Side-chain swaps in a nanobody against ComFB

The target is competence protein ComFB: MLNISNYYERLVIDQLWRLAEQADEPFSQAFQEDVACLALNKLPPCYVRNTIDKGINVNEQQYQEMAGAVDIAVEQAIQQVLRRPREHRND

The starting nanobody, numbered sequentially along its chain: QLQLVESGGGLVQAGGSMRLSCAASGSIGNSAMGWHRQAPGKQRELVAAIFRRSTDYDDSVKGRFTISRDNTKNTVYLQMNSLKVEDTAVYYCARFSLSGDPPSPYWGQGTQVTVSS

This is the structural model for those sequences.
């Protein structure tokens, strides 16, 4: 088993948590998975061996750029889920 | 229990403008909100959606309709310009429940919009 992950996966999951908290509403697992897949497919690959080391080595400007890209990708993904029922999507 | 009450509908001539309002009985916060419409004999269809700062529209209304929200008044608006006869429908305000699969809207009672030629 390779010990690698896409750093954006953590950022997307964290963003979904914040949005659910702000809406004071749980998001279903299916909704979160649909949104995460759509959002990750809009983001550039960022595979690392250690997500903690990646987080430490990212400067503030890089982090803000990554967080902004995640915010946009997740919001676009949510709009796609709301417009297109799952049975009409290929993800 | 959150309630949604639509207003602002009525009769308007083609090419005209109309603004619909959707007053919520409580905080709408950062909830996903939208407008749907249903013409006689047709299925209810999404017209516009708003989530936080992002908006999306059905292709048939892009450039003519604008969704917006005022969280201090717990109100969502639909500005409709360049109205066409095919825009005639009952317009429903909705809040999307994101806890379901698929996400499902919770509806208001609707307001009739009639566009005359």
């Amino acid at each position: 088993m390779l010990n690698i992950s896409n750093y954006y996966e953590r950022l997307v999951i964290d963003q979904l948590w914040r949005l659910a908290e702000q809406a004071d509403e749980p998001f279903s697992q299916a909704f979160q998975e649909d949104v995460a897949c759509l959002a990750l497919n809009k983001l550039p690959p960022c595979y690392v061996r250690n997500t903690i080391d990646k987080g430490i080595n990212v400067n503030e400007q890089q982090y803000q750029e990554m967080a902004g890209a995640v915010d946009i990708a997740v919001e676009q993904a949510i709009q796609q889920v709301l417009r297109r029922p799952r049975e009409h999507r290929n993800d | 229990q959150l309630q949604l009450v639509e207003s602002g509908g009525g009769l308007v001539q083609a090419g005209g403008s109309m603004r619909l309002s959707c007053a919520a009985s409580g905080s709408i916060g950062n909830s996903a909100m939208g407008w749907h419409r249903q013409a006689p004999g047709k299925q209810r269809e999404l017209v516009a959606a708003i989530f936080r700062r992002s908006t999306d529209y059905d292709d048939s209304v892009k450039g003519r309709f604008t969704i917006s929200r005022d969280n201090t008044k717990n109100t969502v608006y639909l500005q409709m310009n360049s109205l066409k006869v095919e825009d005639t429908a009952v317009y429903y305000c909705a809040r999307f429940s994101l806890s379901g699969d698929p996400p499902s809207p919770y509806w208001g009672q609707g307001t009739q919009v009639t566009v005359s030629s």

All structures and outcomes here are computed predictions, plausible but unconfirmed by measurement.

Trial 1. If we swap the binder's leucine 98 to tryptophan, do we lose affinity? Prediction: Yes, affinity falls. Leu98, in CDR3, rests against target Phe27 and Phe31 while its backbone hydrogen-bonds to target Glu25 and Ser28. The variant has no reliable placement on the target, so it is only an inference that the bulky ring fits this site poorly. The starting design remains the parent, the best so far and the basis for the next swap.

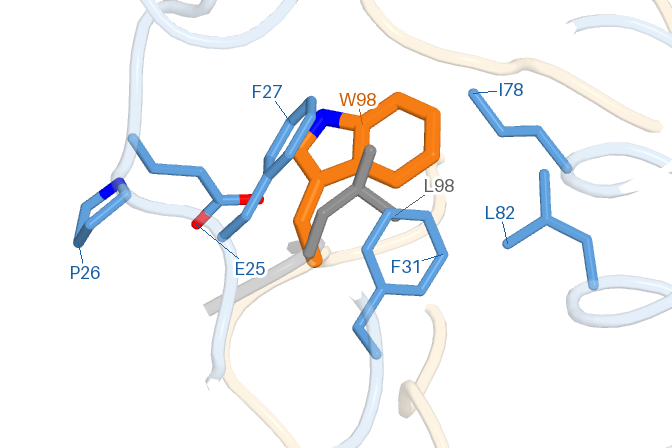
Leucine 98 to tryptophan, with the old side chain in gray, the new one in orange, and target residues including Phe27 and Phe31 in blue. The close-ups each come from a single predicted structure, whose polar contacts are dashed; the text goes by what most predictions agree on, which may be fewer bonds.

Trial 2. What does phenylalanine 96 to leucine do to affinity for the target? Prediction: It reduces it. Phe96, also in CDR3, lies against target Leu82. Leucine is still hydrophobic but lacks the broad ring face, which may be what this contact needs. The variant's own contacts are uncertain, and the parent stays.

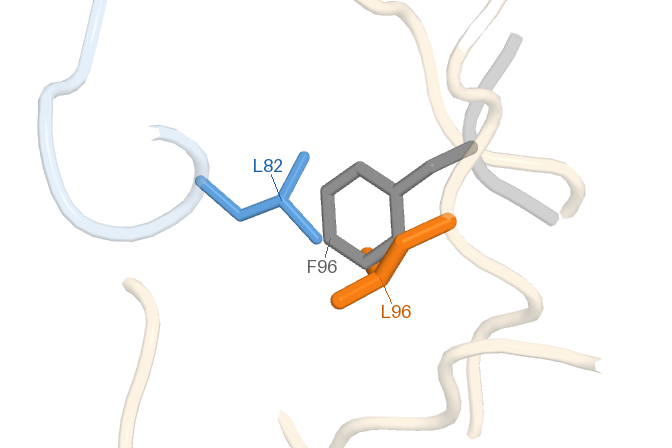
Phenylalanine 96 to leucine, beside target Leu82.

Trial 3. Would skipping the combination of aspartate 56 to isoleucine, serine 97 to tyrosine and serine 99 to aspartate mean missing a better binder? Prediction: No, binding declines. Asp56, in CDR2, touches target Gln79 and forms a salt bridge with target Arg83, which isoleucine cannot do. In CDR3, Ser97 grazes target Glu25 and Ser99 meets target Pro26, so Asp99 could put like charges close together. No dependable complex emerges, and no single swap can be blamed. None is kept.

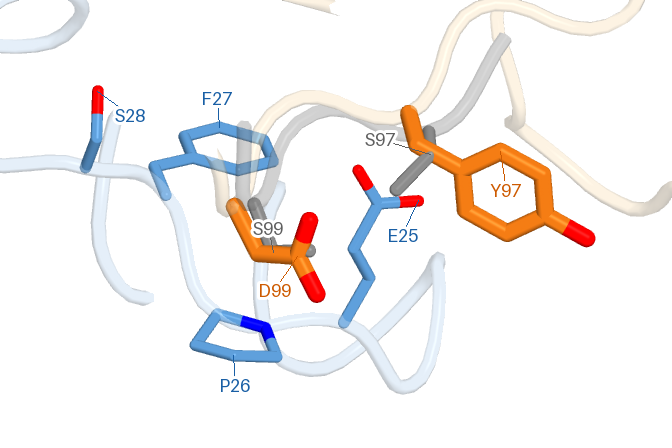
Serine 99 to aspartate and serine 97 to tyrosine, with target Glu25 through Ser28.

Trial 4. In what direction, if any, would proline 102 to tyrosine move binding? Prediction: Upward. Pro102, in CDR3, makes no lasting contact, whereas tyrosine reaches target Arg86 and Arg89. Aromatic rings often lie well against arginine, which may explain the gain. Binder Ala32 and Ser54 also pick up contacts with target Leu82 and Glu75, although salt bridges from binder Arg52 to target Glu75 and binder Arg95 to target Glu25 disappear. This variant becomes the parent.

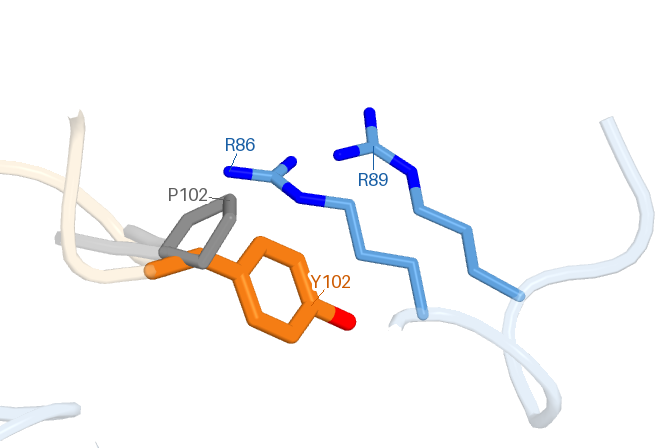
Proline 102 to tyrosine, with target Arg86 and Arg89.

Trial 5. If we swap arginine 52 to leucine, do we lose affinity? Prediction: No, we gain it. Arg52, in CDR2, touches target Leu19 and hydrogen-bonds to target Gln22. Leucine instead settles against Gln22 and Ala23 on that helix, and binder Asn30 and Phe51 now reach target Ala23 too. A compact nonpolar side chain probably suits this patch better than a long charged one that no longer has a salt bridge. Leu52 is carried forward.

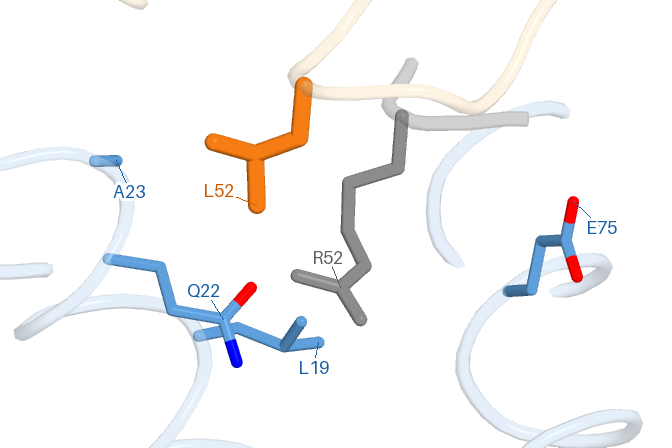
Arginine 52 to leucine, with target Leu19, Gln22, Ala23 and Glu75.

Trial 6. What does leucine 98 to lysine do to affinity? Prediction: It reduces it sharply. In this parent, Leu98 nestles among target Glu25, Phe27 and Phe31. Lysine might seem a partner for the glutamate, but it would also bring a charge to the aromatic rings, where shedding water is likely costly. The variant finds no convincing binding position, and Leu98 stays.

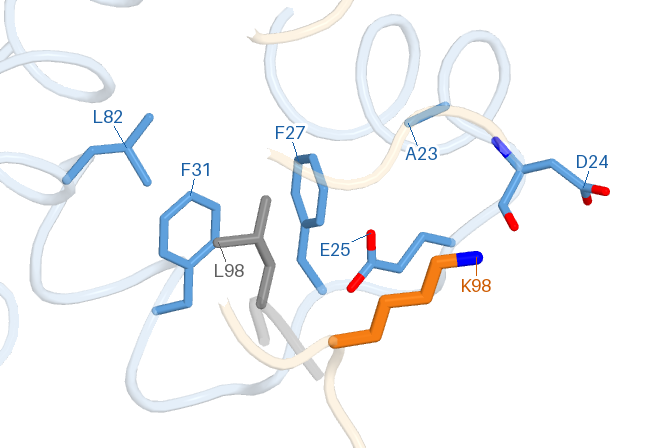
Leucine 98 to lysine, overlaid on the parent's pose near target Glu25, Phe27 and Phe31.

Trial 7. Would passing over phenylalanine 96 to tyrosine, proline 103 to threonine and serine 104 to leucine, made together, mean missing a better binder? Prediction: Yes, this variant binds better. All three lie in CDR3. Tyr96 keeps the ring contact with target Leu82 and adds a hydrogen bond to its backbone. Pro103 lay against target Pro85; Thr103, which has the backbone NH that proline lacks, touches target Arg86 and bonds with it backbone to backbone. Leu104 only brushes target Arg86 and Glu87, where serine had no stable contact. Binder His36 and Pro105 now meet target Pro85. The credit cannot be divided here, and all three swaps enter the parent.

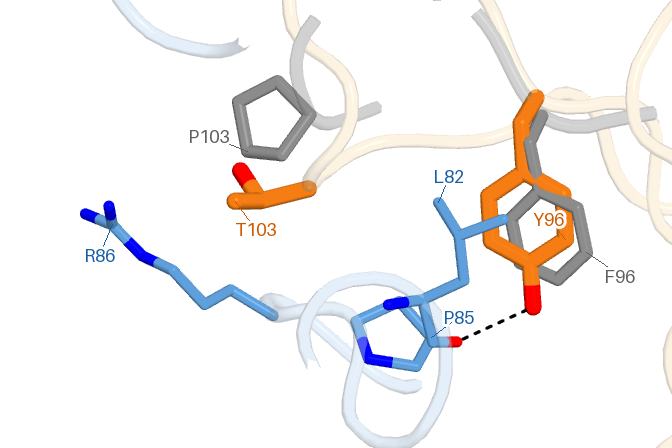
Proline 103 to threonine and phenylalanine 96 to tyrosine, with target Leu82, Pro85 and Arg86.

Trial 8. Which way, if at all, would tyrosine 96 to methionine move binding? Prediction: Steeply downward. Methionine still touches target Leu82 but loses the hydrogen bond to its backbone. Binder Tyr102 and Pro105 also lose their packing against target Asp34 and Pro85, respectively. This suggests that the rigid ring and its hydroxyl help seat the rest of CDR3. The parent keeps Tyr96.

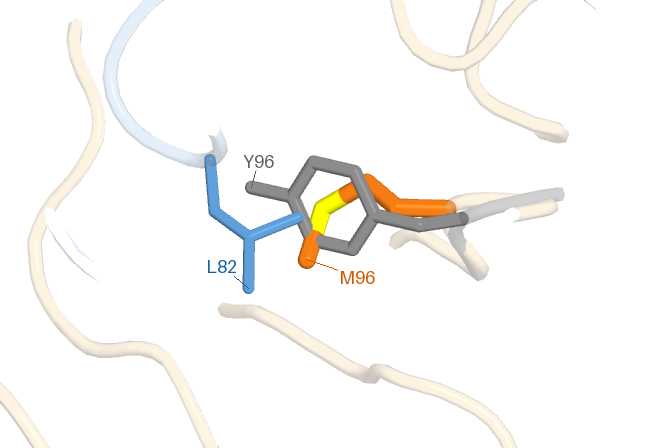
Tyrosine 96 to methionine, beside target Leu82.

Trial 9. If we swap leucine 98 to aspartate, do we lose affinity? Prediction: Yes, a great deal. Aspartate offers little nonpolar surface to target Phe27 and Phe31 and would bring a negative charge near target Glu25. Either could explain the loss, though the variant cannot be placed well enough to tell. The parent is unchanged.

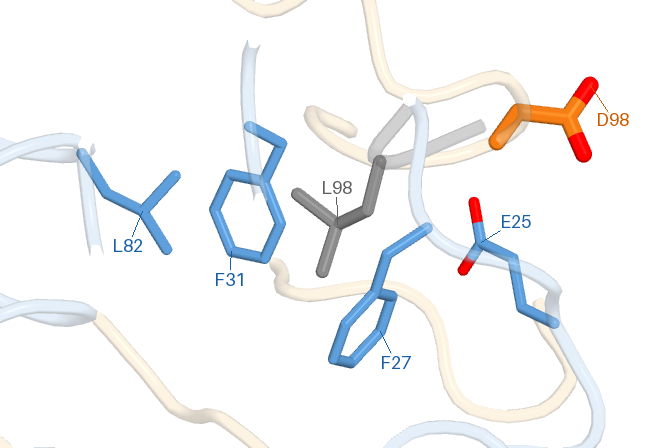
Leucine 98 to aspartate, overlaid on the parent's pose with target Glu25, Phe27, Phe31 and Leu82.

Trial 10. What do serine 54 to arginine, tyrosine 96 to tryptophan and tyrosine 102 to phenylalanine together do to affinity? Prediction: They reduce it. In CDR2, Arg54 trades serine's hydrogen bonds with target Glu75 and Gln79 for salt bridges to target Asp71 and Glu75. Trp96 touches target Leu82 without bonding to its backbone. Tyr102 by now lies against target Phe31, Asp34 and Val81 and hydrogen-bonds to Asp34; phenylalanine keeps the packing but not the bond. Binder Thr103 also loses its backbone bond to target Arg86. The new salt bridges apparently fail to repay these losses, but no swap is isolated, and none is kept.

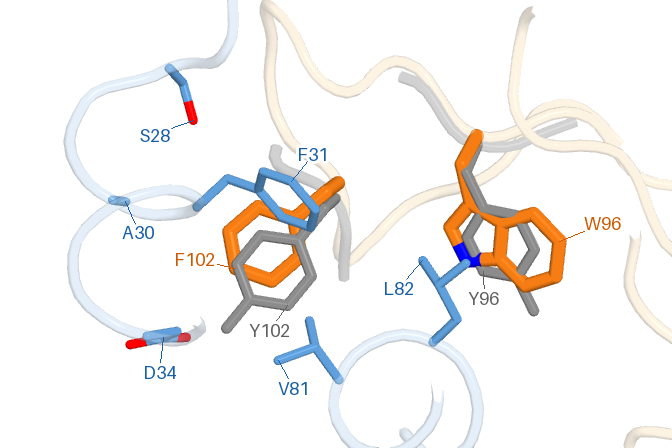
Tyrosine 102 to phenylalanine and tyrosine 96 to tryptophan, with target Phe31, Asp34, Val81 and Leu82.

Trial 11. Would leaving out tyrosine 102 to proline mean missing a better binder? Prediction: No, binding declines. The restored proline touches target Phe31 and Val81 but gives up both packing and hydrogen bonding with target Asp34, and binder Pro105 leaves target Pro85. Tyrosine's longer reach seems useful here, as in trial 4, although its partners differ. Tyr102 stays.

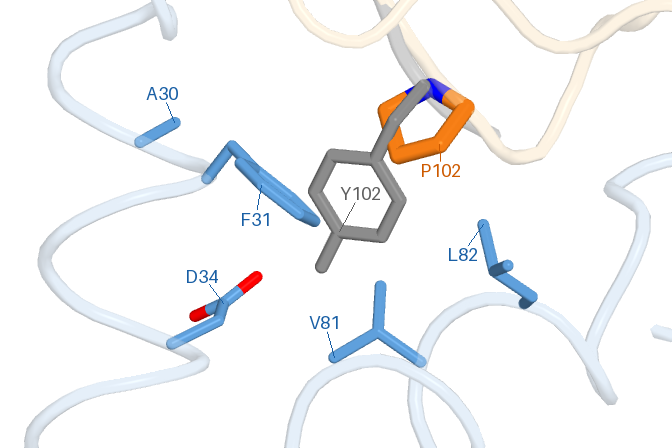
Tyrosine 102 to proline, with target Phe31, Asp34 and Val81.

Trial 12. In what direction, if any, would phenylalanine 51 to lysine move binding? Prediction: Far downward. Phe51, in CDR2, occupies a nonpolar patch formed by target Ala23, Phe27 and Ile78. A flexible, charged side chain is probably a poor substitute for the ring there, though the variant yields no trustworthy complex to inspect. The parent stands.

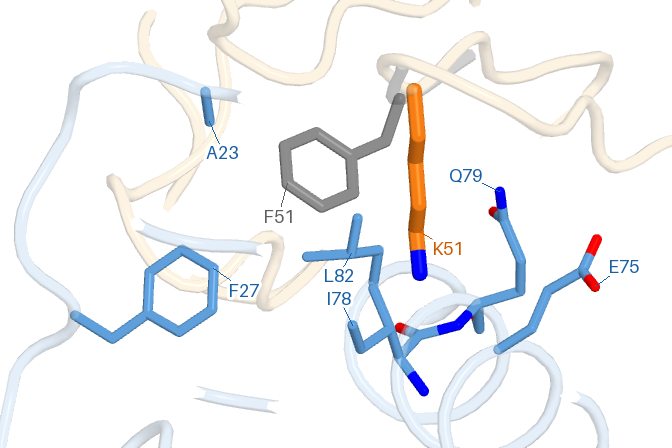
Phenylalanine 51 to lysine, overlaid on the parent's pose near target Ala23, Phe27 and Ile78.

Trial 13. If we swap phenylalanine 51 to leucine, do we lose affinity? Prediction: Yes, affinity falls sharply. Leucine holds on to target Ile78 but no longer reaches target Ala23 or Phe27, and binder Ser54 loses a hydrogen bond to target Gln79. Being hydrophobic seems insufficient without the size and shape to span the patch. Phe51 is retained.

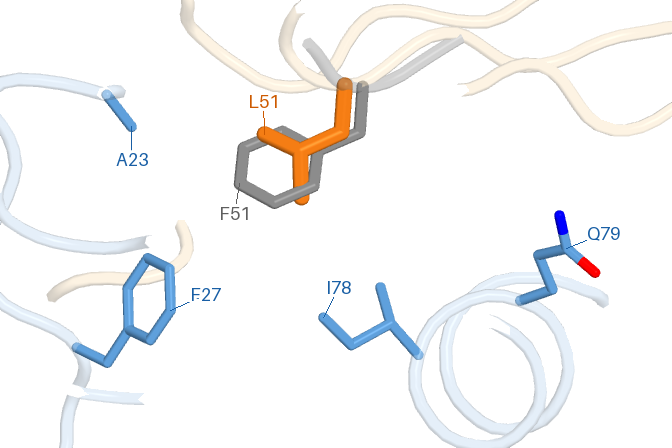
Phenylalanine 51 to leucine, with target Ala23, Phe27, Ile78 and Gln79.

Trial 14. What does leucine 104 to arginine do to affinity? Prediction: It leaves it about the same. Leu104 only skims target Arg86 and Glu87. Arginine makes fuller contact with target Arg86 but brings its positive charge close to target Arg89. These effects may cancel, or this edge position may matter little. The parent keeps Leu104.

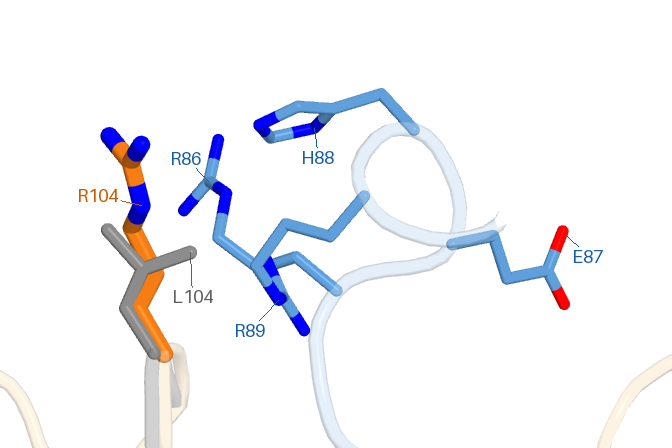
Leucine 104 to arginine, with target Arg86 through Arg89.

Trial 15. Would skipping leucine 98 to isoleucine mean missing a better binder? Prediction: No, binding declines greatly. Isoleucine still meets target Glu25, Phe27 and Phe31 and keeps the backbone bond to target Ser28. However, the backbones of binder residues 98 and 99 stop bonding to target Glu25, and binder Tyr96 loses its bond to target Leu82. Branching next to the backbone may shift the loop enough to disturb these links. Leu98 remains.

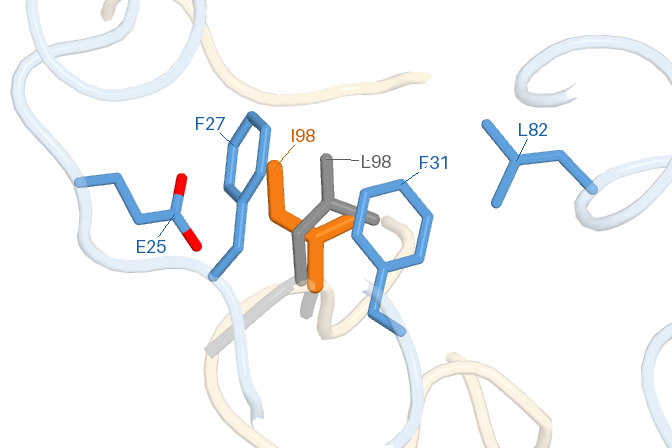
Leucine 98 to isoleucine, with target Glu25, Phe27, Phe31 and Leu82.

Trial 16. Which way, if at all, would leucine 98 to threonine move binding? Prediction: Sharply downward. Threonine preserves leucine's backbone bonds and its contacts with target Phe27 and Phe31, and replaces packing against target Glu25 with a hydrogen bond. The contacts only partly explain so large a loss. Threonine has less nonpolar surface and branches like isoleucine, and binder Tyr96 again loses its bond to target Leu82. The swap is not kept.

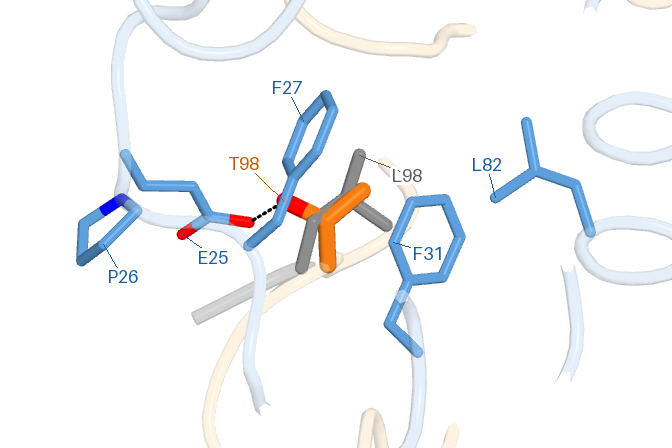
Leucine 98 to threonine, with target Glu25, Phe27, Phe31 and Leu82.

The best design overall comes from trial 7 and is predicted to bind far better than the start. It carries Leu52, Tyr96, Tyr102, Thr103 and Leu104: QLQLVESGGGLVQAGGSMRLSCAASGSIGNSAMGWHRQAPGKQRELVAAIFLRSTDYDDSVKGRFTISRDNTKNTVYLQMNSLKVEDTAVYYCARYSLSGDYTLPYWGQGTQVTVSS

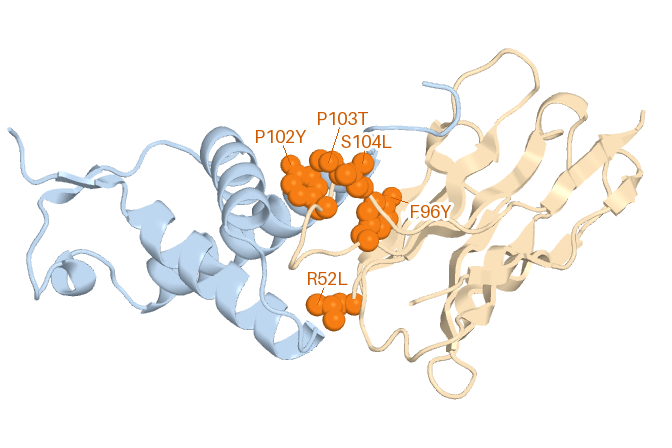
The final complex, with the target in pale blue, the binder in pale orange, and side chains that differ from the start as orange spheres.

Against ComFB, the predictions favor a closely fitted nonpolar core. Binder position 51 does best with phenylalanine spanning target Ala23, Phe27 and Ile78, and position 98 with leucine against target Phe27 and Phe31, its backbone bonded to target Glu25 and Ser28. Leucine is preferred to arginine at binder position 52. Tyrosines at 96 and 102 combine packing with hydrogen bonds, to the target's Leu82 backbone and Asp34 respectively. Binder Ser54, Asp56 and Thr103 supply polar links, though they are changed only in combinations, and position 104 accepts leucine or arginine.

The predictions disfavor lysine or leucine at 51, loss of the ring at 96, and proline at 102. At 98 they disfavor every replacement tried, whether bulkier, charged, polar or merely branched differently.